# Designing a minibinder against a bacterial YkgJ family cysteine cluster protein

Target sequence: MEVSISQMVSETVRKIEGLISDISGLQSAYVEHICSKCEAPCCTRVHYLFSEKDILYSRLSGRKHGWRREAFTKKGCWFLGPTGCFLAPQSRPFICHSYICPDLKAEIRRNSPDLLADLEAKFKLISMLRSQMWAEYLDVF

Starting binder sequence: GKSKHMSSEEKVRVIQEVVSEAIEKGIRDPEKVLSLARKKMEEKGFLASKLLKLIAFLLKDIVEEILENE

Predicted complex (target, then binder):
């Protein structure tokens, strides 16, 4: 049975959504806890983290970010609040899930070493699916 | 000649530049955002292509959301 390219893109997006939910559930307490206490959180050192694939993912998954001009001009990430990121996990750029700084990595490895391997495998799969989503959408655009 | 391919880093820079300029100029018209994106990519030596049109199209979403939230 042949599926349309539009259905292929939708299926790819749903796979990404499921995997992001999985990794968010696995790591979010570590991220929120560690980053809120960090003296120099990486989110304070960046300006803009969204790639073209993040923007496409947001469009195809129907997610909004409350974009403001400060997101492009303010030093540090505009979405970082006192208790962590204001964005829901599905609205975050992928690098916010896939980057594990040394302090965070050490904490995860200390508490659940198999989790780190699982996360890294899922990051690789999500990255591949994001490239697939992009290629599939470009074909029909 | 063939279109020059954009690296991931170049795509991010174009996104930032187009969004900043559109906001600064108050551009809300989708065709003007697309024209601005195309101009920026041409300035960097890239030729218009389906890929570049898609990137410009996606930038319109960000600009519209910013303007609605002002």
């Amino acid at each position: 049975m042949e599926v349309s390219i539009s259905q292929m893109v939708s299926e790819t997006v749903r796979k990404i959504e499921g995997l992001i939910s999985d990794i968010s559930g696995l790591q979010s307490a570590y991220v929120e806890h560690i980053c809120s206490k960090c003296e120099a959180p990486c989110c304070t050192r960046v300006h803009y983290l969204f790639s073209e694939k993040d923007i496409l993912y947001s469009r195809l998954s129907g997610r909004k970010h409350g974009w403001r001009r400060e997101a492009f001009t303010k030093k540090g990430c505009w979405f970082l609040g006192p208790t962590g990121c204001f964005l829901a996990p599905q609205s975050r750029p992928f690098i916010c899930h896939s980057y594990i700084c040394p302090d965070l990595k050490a904490e995860i490895r200390r508490n659940s070493p198999d989790l780190l391997a699982d996360l890294e495998a899922k990051f690789k799969l999500i990255s591949m699916l994001r490239s697939q989503m992009w290629a599939e959408y470009l074909d029909v655009f | 000649g063939k279109s020059k391919h954009m690296s991931s880093e170049e795509k991010v820079r174009v996104i930032q530049e187009v969004v900043s300029e559109a906001i600064e100029k108050g551009i809300r018209d989708p065709e003007k955002v697309l024209s601005l994106a195309r101009k920026k990519m041409e300035e960097k030596g890239f030729l218009a292509s389906k890929l570049l049109k898609l990137i410009a199209f996606l930038l319109k979403d960000i600009v519209e959301e910013i303007l609605e939230n002002e």

All structures and binding outcomes here were computed, not measured.

## Lys50 to Gln and Glu65 to Lys

With binder Lys50 changed to Gln and Glu65 to Lys, predicted binding deteriorated sharply relative to the parent sequence, the best design so far. Both residues lay in the binder's third helix. Lys50 had hydrogen-bonded to the backbone of target Leu138, Asp139 and Phe141, and Glu65 to the target loop from His65 to Trp67. The variant could not be placed reliably, but removing one charge and reversing the other probably disrupted these anchors. Neither change was kept.

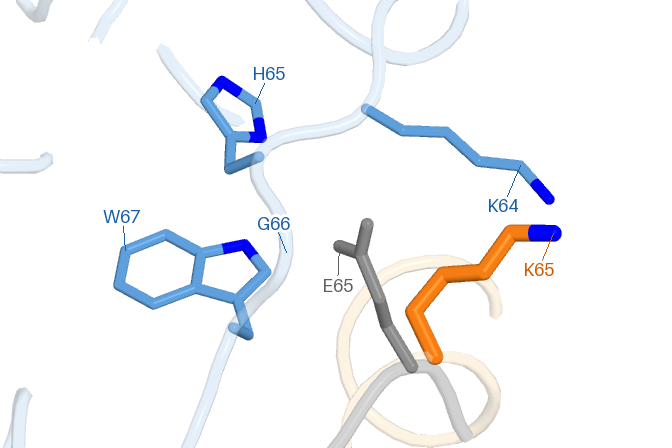
Glu65 to Lys, overlaid on the parent's pose near target Lys64, His65, Gly66 and Trp67, with the old side chain gray, the new one orange and target residues blue. In every panel, a dashed line is a polar contact in that particular model; the text goes by what most predictions agree on, which may be fewer bonds.

## Phe57 to Trp and Asn69 to Glu

Changing Phe57 to Trp and Asn69 to Glu was predicted to weaken binding. In the third helix, Phe57 had rested against target Arg59 and Phe141, while Asn69 had hydrogen-bonded with target Trp67 and Arg68. No trustworthy pose emerged. The larger ring may have fitted poorly, or Glu may have missed the hydrogen-bond donor that Asn supplied. The parent sequence stood.

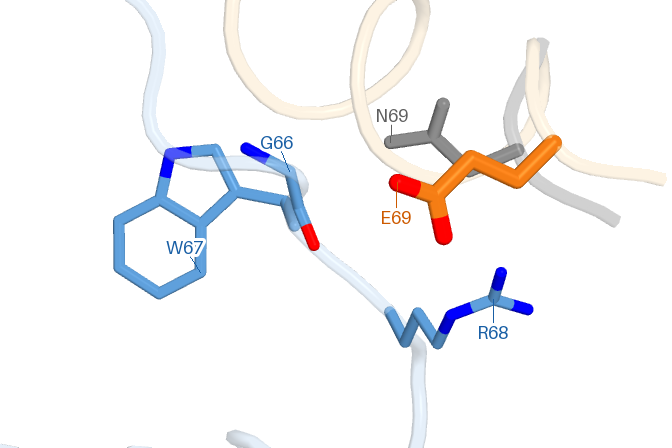
Asn69 to Glu, overlaid on the parent's pose near target Gly66, Trp67 and Arg68.

## Phe57 to Tyr and Glu70 to Asn

Phe57 to Tyr with Glu70 to Asn raised predicted binding. Tyr57 preserved the packing against target Arg59 and Phe141 and added a hydrogen bond to Arg59. Position 70, at the binder's tail, only grazed target Arg69 before and after. In the first helix, Val12 and Ile15 gained contact with target Phe72 as Val19 lost it. Adding a hydroxyl to a ring that already fitted is a plausible explanation, although the changes were not separated. Both entered the parent sequence.

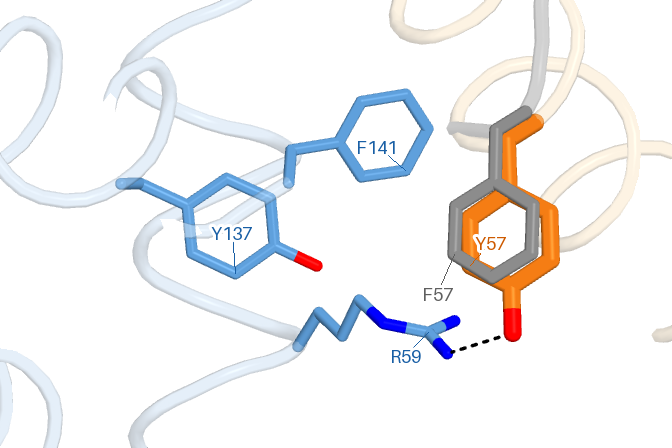
Phe57 to Tyr, with target Arg59, Tyr137 and Phe141.

## Ile55 to Thr

Changing binder Ile55 to Thr brought a large predicted gain. This third-helix Ile had lain against target Glu52, putting a hydrocarbon side chain beside a charged one. Thr maintained that contact and added a hydrogen bond, so it probably served the carboxylate better while retaining a similar branched shape. Binder Leu51 also gained contact with target Leu138, and Asn70 with target Arg69. Thr55 joined the parent sequence.

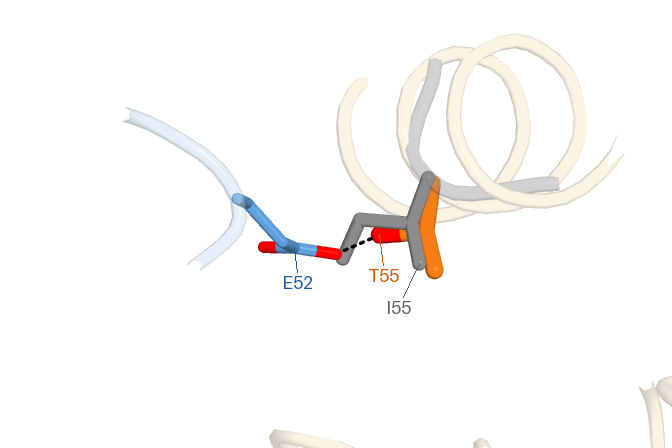
Binder Ile55 to Thr, with target Glu52.

## Val12 to Met and Leu54 to Ala

Under Val12 to Met and Leu54 to Ala, modelled binding was much worse. Val12, in the first helix, had touched target Phe72. Leu54, in the third, had nestled against target Trp134, Tyr137 and Phe141. The variant had no dependable pose. Ala would cover less of that aromatic patch, and the longer Met might crowd its site. Both changes were dropped.

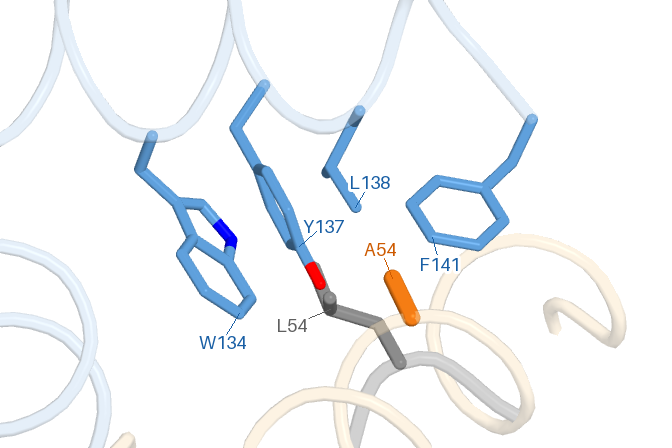
Leu54 to Ala, with target Trp134, Tyr137, Leu138 and Phe141.

## Lys53 to Arg

For Lys53 to Arg, predicted binding was roughly level with the parent sequence. Lys53, in the third helix, had only brushed target Phe141, whereas Arg lay against it, as its flat charged group often does with aromatic rings. Binder Gln16 gained a hydrogen bond to the target's Phe72 backbone, while Asn70 lost its packing with target Arg69. These shifts may have been minor or cancelled out. Lys53 was retained.

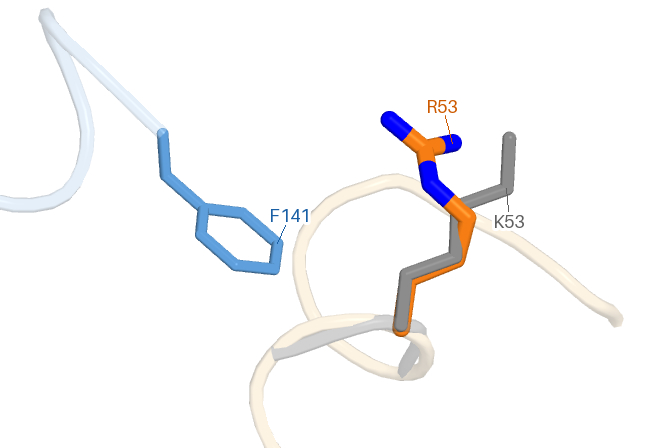
Lys53 to Arg, with target Phe141.

## Lys11 to Arg and Val12 to Phe

With Lys11 changed to Arg and Val12 to Phe, predicted binding deteriorated greatly. In the first helix, Arg11 formed a salt bridge with target Glu52, which Lys had scarcely reached. Phe12 met target Tyr48, Phe50 and Ile55 instead of Phe72. However, binder Val19 and Ser20 lost their contacts with target Arg69. The bulkier residues may have shifted the helix, showing how attractive new contacts can come at a cost elsewhere. Neither was adopted.

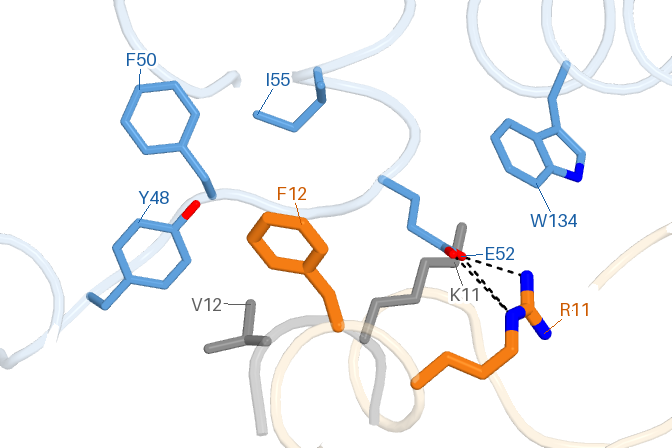
Val12 to Phe and Lys11 to Arg, with the old binder overlaid on the new pose near target Tyr48, Phe50, Glu52, Ile55 and Trp134.

## Leu58 to Ala and Ile66 to Leu

Leu58 to Ala with Ile66 to Leu was predicted to weaken binding severely. Midway along the third helix, Leu58 had fitted against target Glu52, Ile55, Leu56 and Trp134. Farther along, Ile66 had met target Trp67, Arg68, Arg69 and Phe72. The variant's position was uncertain, but Ala could have left a cavity, and Leu branches differently from Ile. The parent sequence was kept.

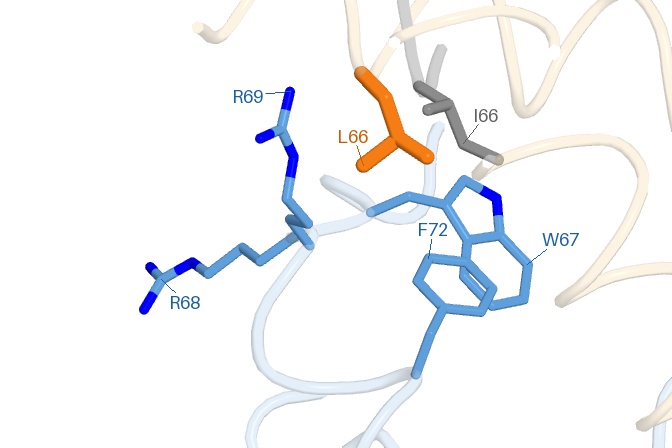
Ile66 to Leu, with target Trp67, Arg68, Arg69 and Phe72.

## Leu58 to Ala and Leu59 to Tyr

Leu58 to Ala with Leu59 to Tyr sent predicted binding far down. Of Leu58's partners on the target, Ala retained only Leu56. Neighbouring binder Leu59 had made no consistent contact, but Tyr hydrogen-bonded to target Glu52 and touched target Ile55. Binder Ile15, Val19 and Lys50 lost packing against target Phe72, Arg69 and Phe141, respectively, suggesting that the binder had resettled. Both changes were discarded.

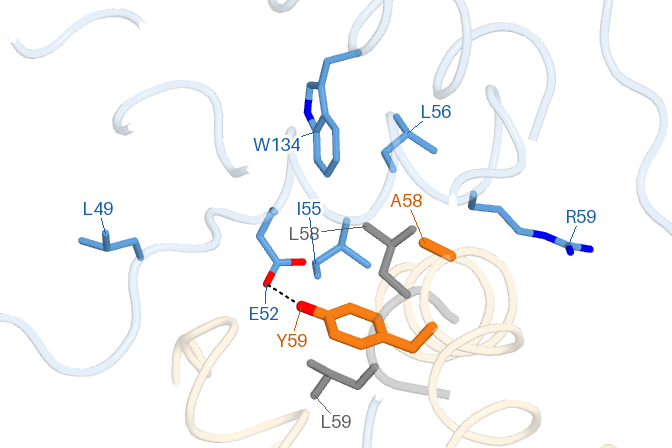
Leu58 to Ala and Leu59 to Tyr, with target Leu49, Glu52, Ile55, Leu56, Arg59 and Trp134.

## Leu58 to Ala and Lys60 to Glu

Leu58 to Ala with Lys60 to Glu amounted to a heavy predicted loss. Lys60, in the third helix, had sat near the like-charged target Arg59, so Glu might have offered attraction in place of repulsion. No credible pose was found, however. Shortening Leu58 removed hydrophobic bulk, but this design could not assign the loss to either change. Neither was carried forward.

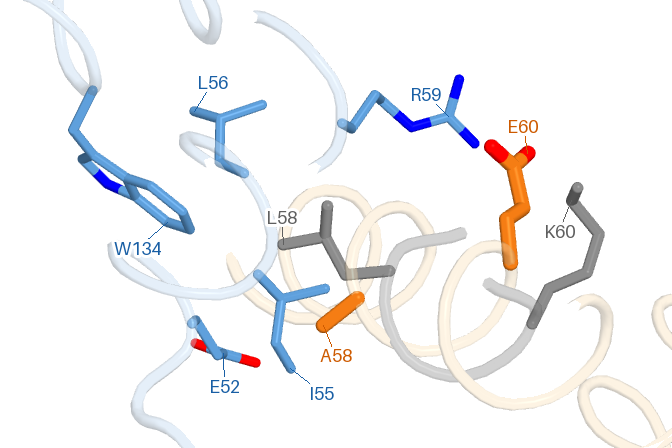
Leu58 to Ala and Lys60 to Glu, overlaid on the parent's pose near target Glu52, Ile55, Leu56, Arg59 and Trp134.

## Leu54 to Asp and Glu68 to Asp

Under Leu54 to Asp and Glu68 to Asp, expected binding was far poorer. Glu68, late in the third helix, had hardly touched target Lys64, while Leu54 had been against target Trp134, Tyr137 and Phe141. Although the variant could not be positioned with confidence, position 54 was the likelier cause, since a short, charged Asp is ill suited to covering aromatic rings. The parent sequence remained.

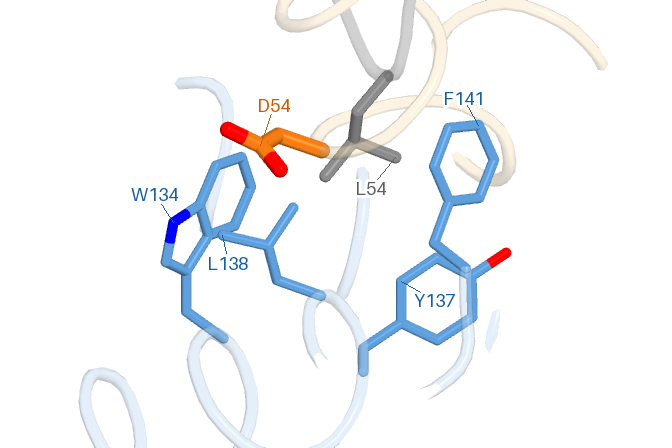
Leu54 to Asp, overlaid on the parent's pose near target Trp134, Tyr137, Leu138 and Phe141.

## Leu59 to Tyr

For Leu59 to Tyr alone, the prediction was a large loss relative to the parent sequence. Tyr again reached target Glu52 and Ile55, where Leu had made no lasting contact. Binder Ser8 and Glu9 met target Tyr48, but Ile15 and Val19 left target Phe72 and Arg69, and Lys50 lost its hydrogen bond to target Leu138. The ring apparently displaced the binder even with Leu58 intact, so the earlier pairing could not be blamed on Ala58. Tyr59 was rejected.

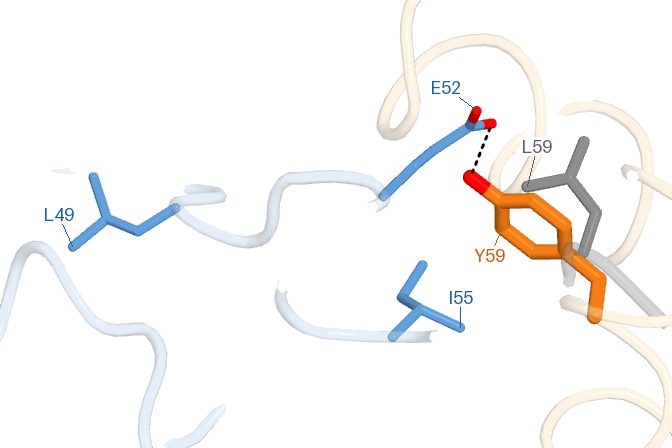
Leu59 to Tyr, with target Leu49, Glu52 and Ile55.

## Leu58 to Gly and Asn70 to Gln

With Leu58 changed to Gly and Asn70 to Gln, computed binding deteriorated steeply. Gly58 gave up Leu's packing and merely skimmed target Ile55. At the tail, Gln70 had weaker contact with target Arg69 than Asn had, and binder Val19 and Ser20 lost that residue too. Gly probably mattered more, because it both empties a hydrophobic site and tends to destabilize helices. Neither change was retained.

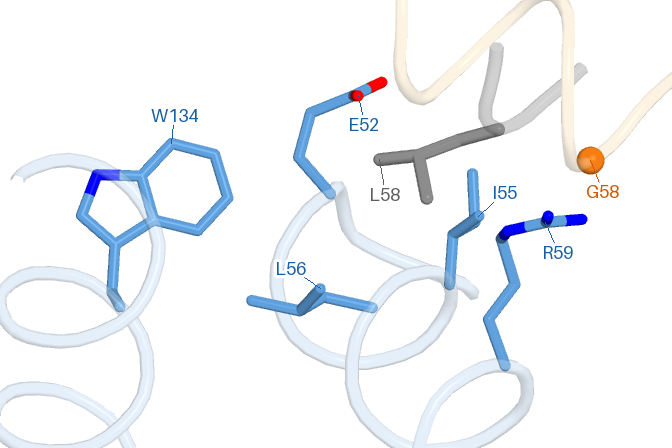
Leu58 to Gly, with target Glu52, Ile55, Leu56, Arg59 and Trp134.

## Met6 to Ile

Met6 to Ile was predicted to weaken binding greatly. Met6 lay in the loop before the binder's first helix and had no persistent contact with the target, and the variant gave no reliable pose. The contacts did not explain this result. Met6 stayed.

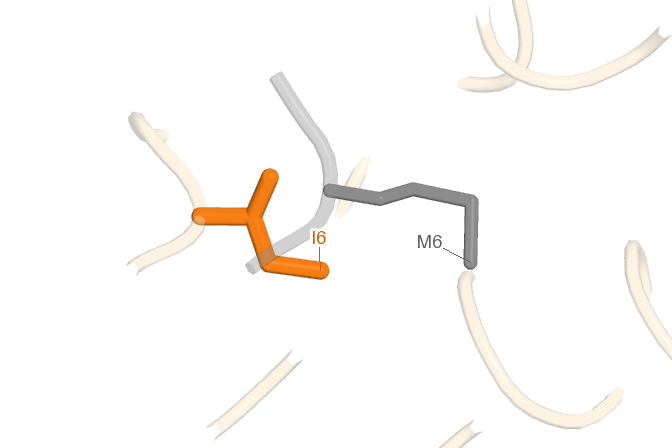
Met6 to Ile, with no target residue near enough to be drawn.

## Leu54 to Ala

Leu54 to Ala on its own left predicted binding far below the parent sequence. Leu's packing against target Trp134, Tyr137 and Phe141 shrank to faint contact with Tyr137 and Leu138. Binder Lys50 and Tyr57 lost their hydrogen bonds to target Leu138 and Arg59, and Leu51 came away from target Leu138. This suggested that Leu54 seated the whole stretch of helix, consistent with both earlier designs that replaced it. Leu54 was kept.

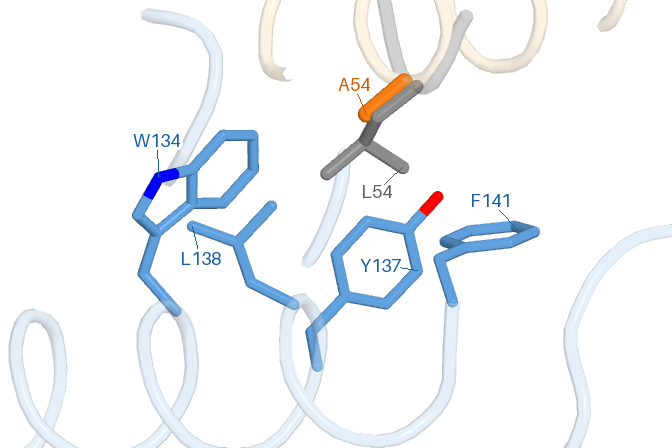
Leu54 to Ala, with target Trp134, Tyr137, Leu138 and Phe141.

## Ile15 to Phe

Binder Ile15 to Phe came out as a major predicted loss. This first-helix Ile had leaned against target Phe72. Aromatic rings can pair well, but the variant yielded no convincing pose. Phe may have been too large for the space, or disturbed packing between the binder's own helices. It was not adopted.

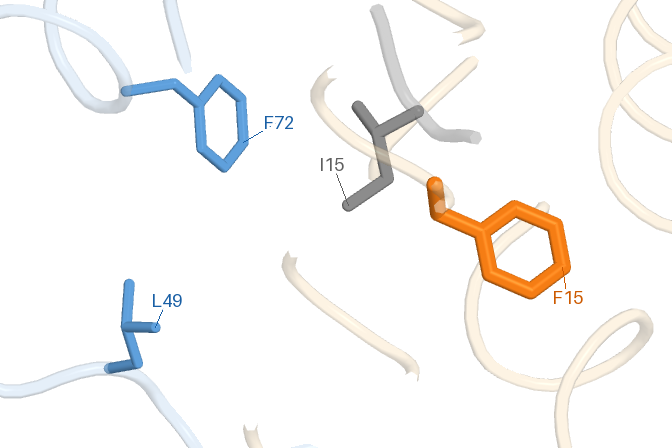
Ile15 to Phe, with target Leu49 and Phe72.

## Lys60 to Glu

Under Lys60 to Glu alone, modelled binding was much worse, and the binder's placement was uncertain. Lys60's proximity to the positive target Arg59 did not explain this. Binder Asp61 already formed a salt bridge with that Arg, and an adjacent negative charge may have upset the arrangement. The result also meant that the earlier pairing with Ala58 said little about Leu58. Lys60 remained.

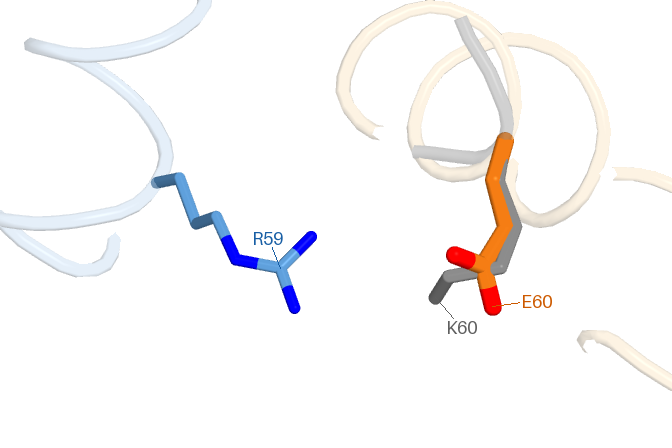
Lys60 to Glu, with target Arg59.

## Lys60 to Tyr and Glu65 to Ala

For Lys60 to Tyr with Glu65 to Ala, predicted binding fell far short of the parent sequence. Glu65 had lain against target Lys64 and Trp67 and hydrogen-bonded to the backbone from His65 to Trp67, as well as to His65 itself. Ala's side chain cannot form such bonds. Tyr removed the positive charge near target Arg59, but replacing Lys60 had already proved costly once. With no secure pose, either change could have been responsible, and both were dropped.

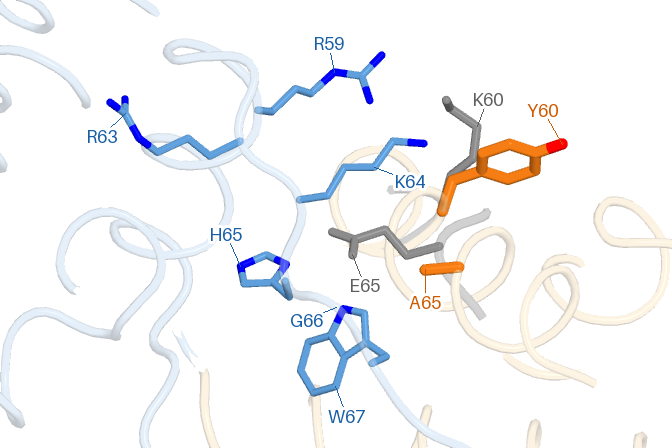
Glu65 to Ala and Lys60 to Tyr, with target Arg59, Arg63, Lys64, His65, Gly66 and Trp67.

## The final design and what this target wants

The best design carried Ile55 to Thr, Phe57 to Tyr and Glu70 to Asn. Its predicted binding was far better than the starting binder's, and its interface was modelled with confidence.

Final binder sequence: GKSKHMSSEEKVRVIQEVVSEAIEKGIRDPEKVLSLARKKMEEKGFLASKLLKLTAYLLKDIVEEILENN

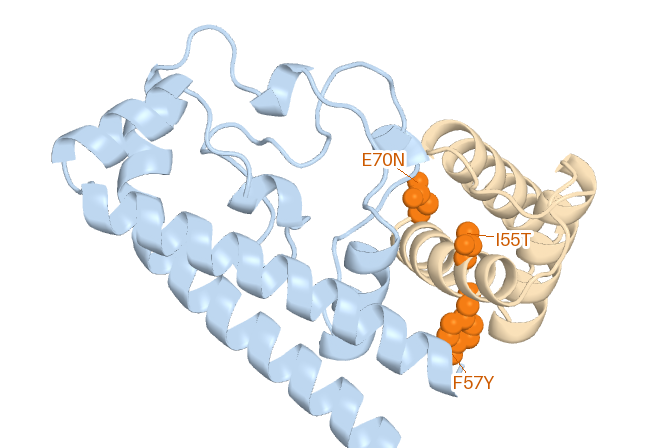
The final complex, with the target pale blue, the binder pale orange and the side chains that differ from the start as orange spheres.

The predictions favored a third helix with substantial aliphatic side chains: Leu54 against target Trp134, Tyr137 and Phe141, and Leu58 against target Ile55, Leu56 and Trp134. The evidence was firmest for Leu54, since Leu58 was never changed alone. Binder Ile62 and Ile66 extended this surface to target Trp67 and Phe72.

Around that core, the predictions favored well-placed polar groups. Binder Thr55, hydrogen-bonded to target Glu52, gave the clearest gain. Tyr57 and Asp61 engaged target Arg59, Lys50 held the backbone of target Leu138, and Glu65 and Asn69 held the target loop around Trp67. In the first helix, Val12 and Ile15 suited target Phe72, while Val19, Ser20 and Ile23 met target Arg69.

The predictions disfavored designs that shrank binder positions 54 or 58, put a charge at 54, enlarged 12, 15 or 59, or replaced Glu65, although several of these changes were tested only in pairs. They also favored keeping Met6 and Lys60, for reasons the contacts did not reveal. A new hydrogen bond accompanied a predicted gain where the side chain stayed close in size to the one it replaced.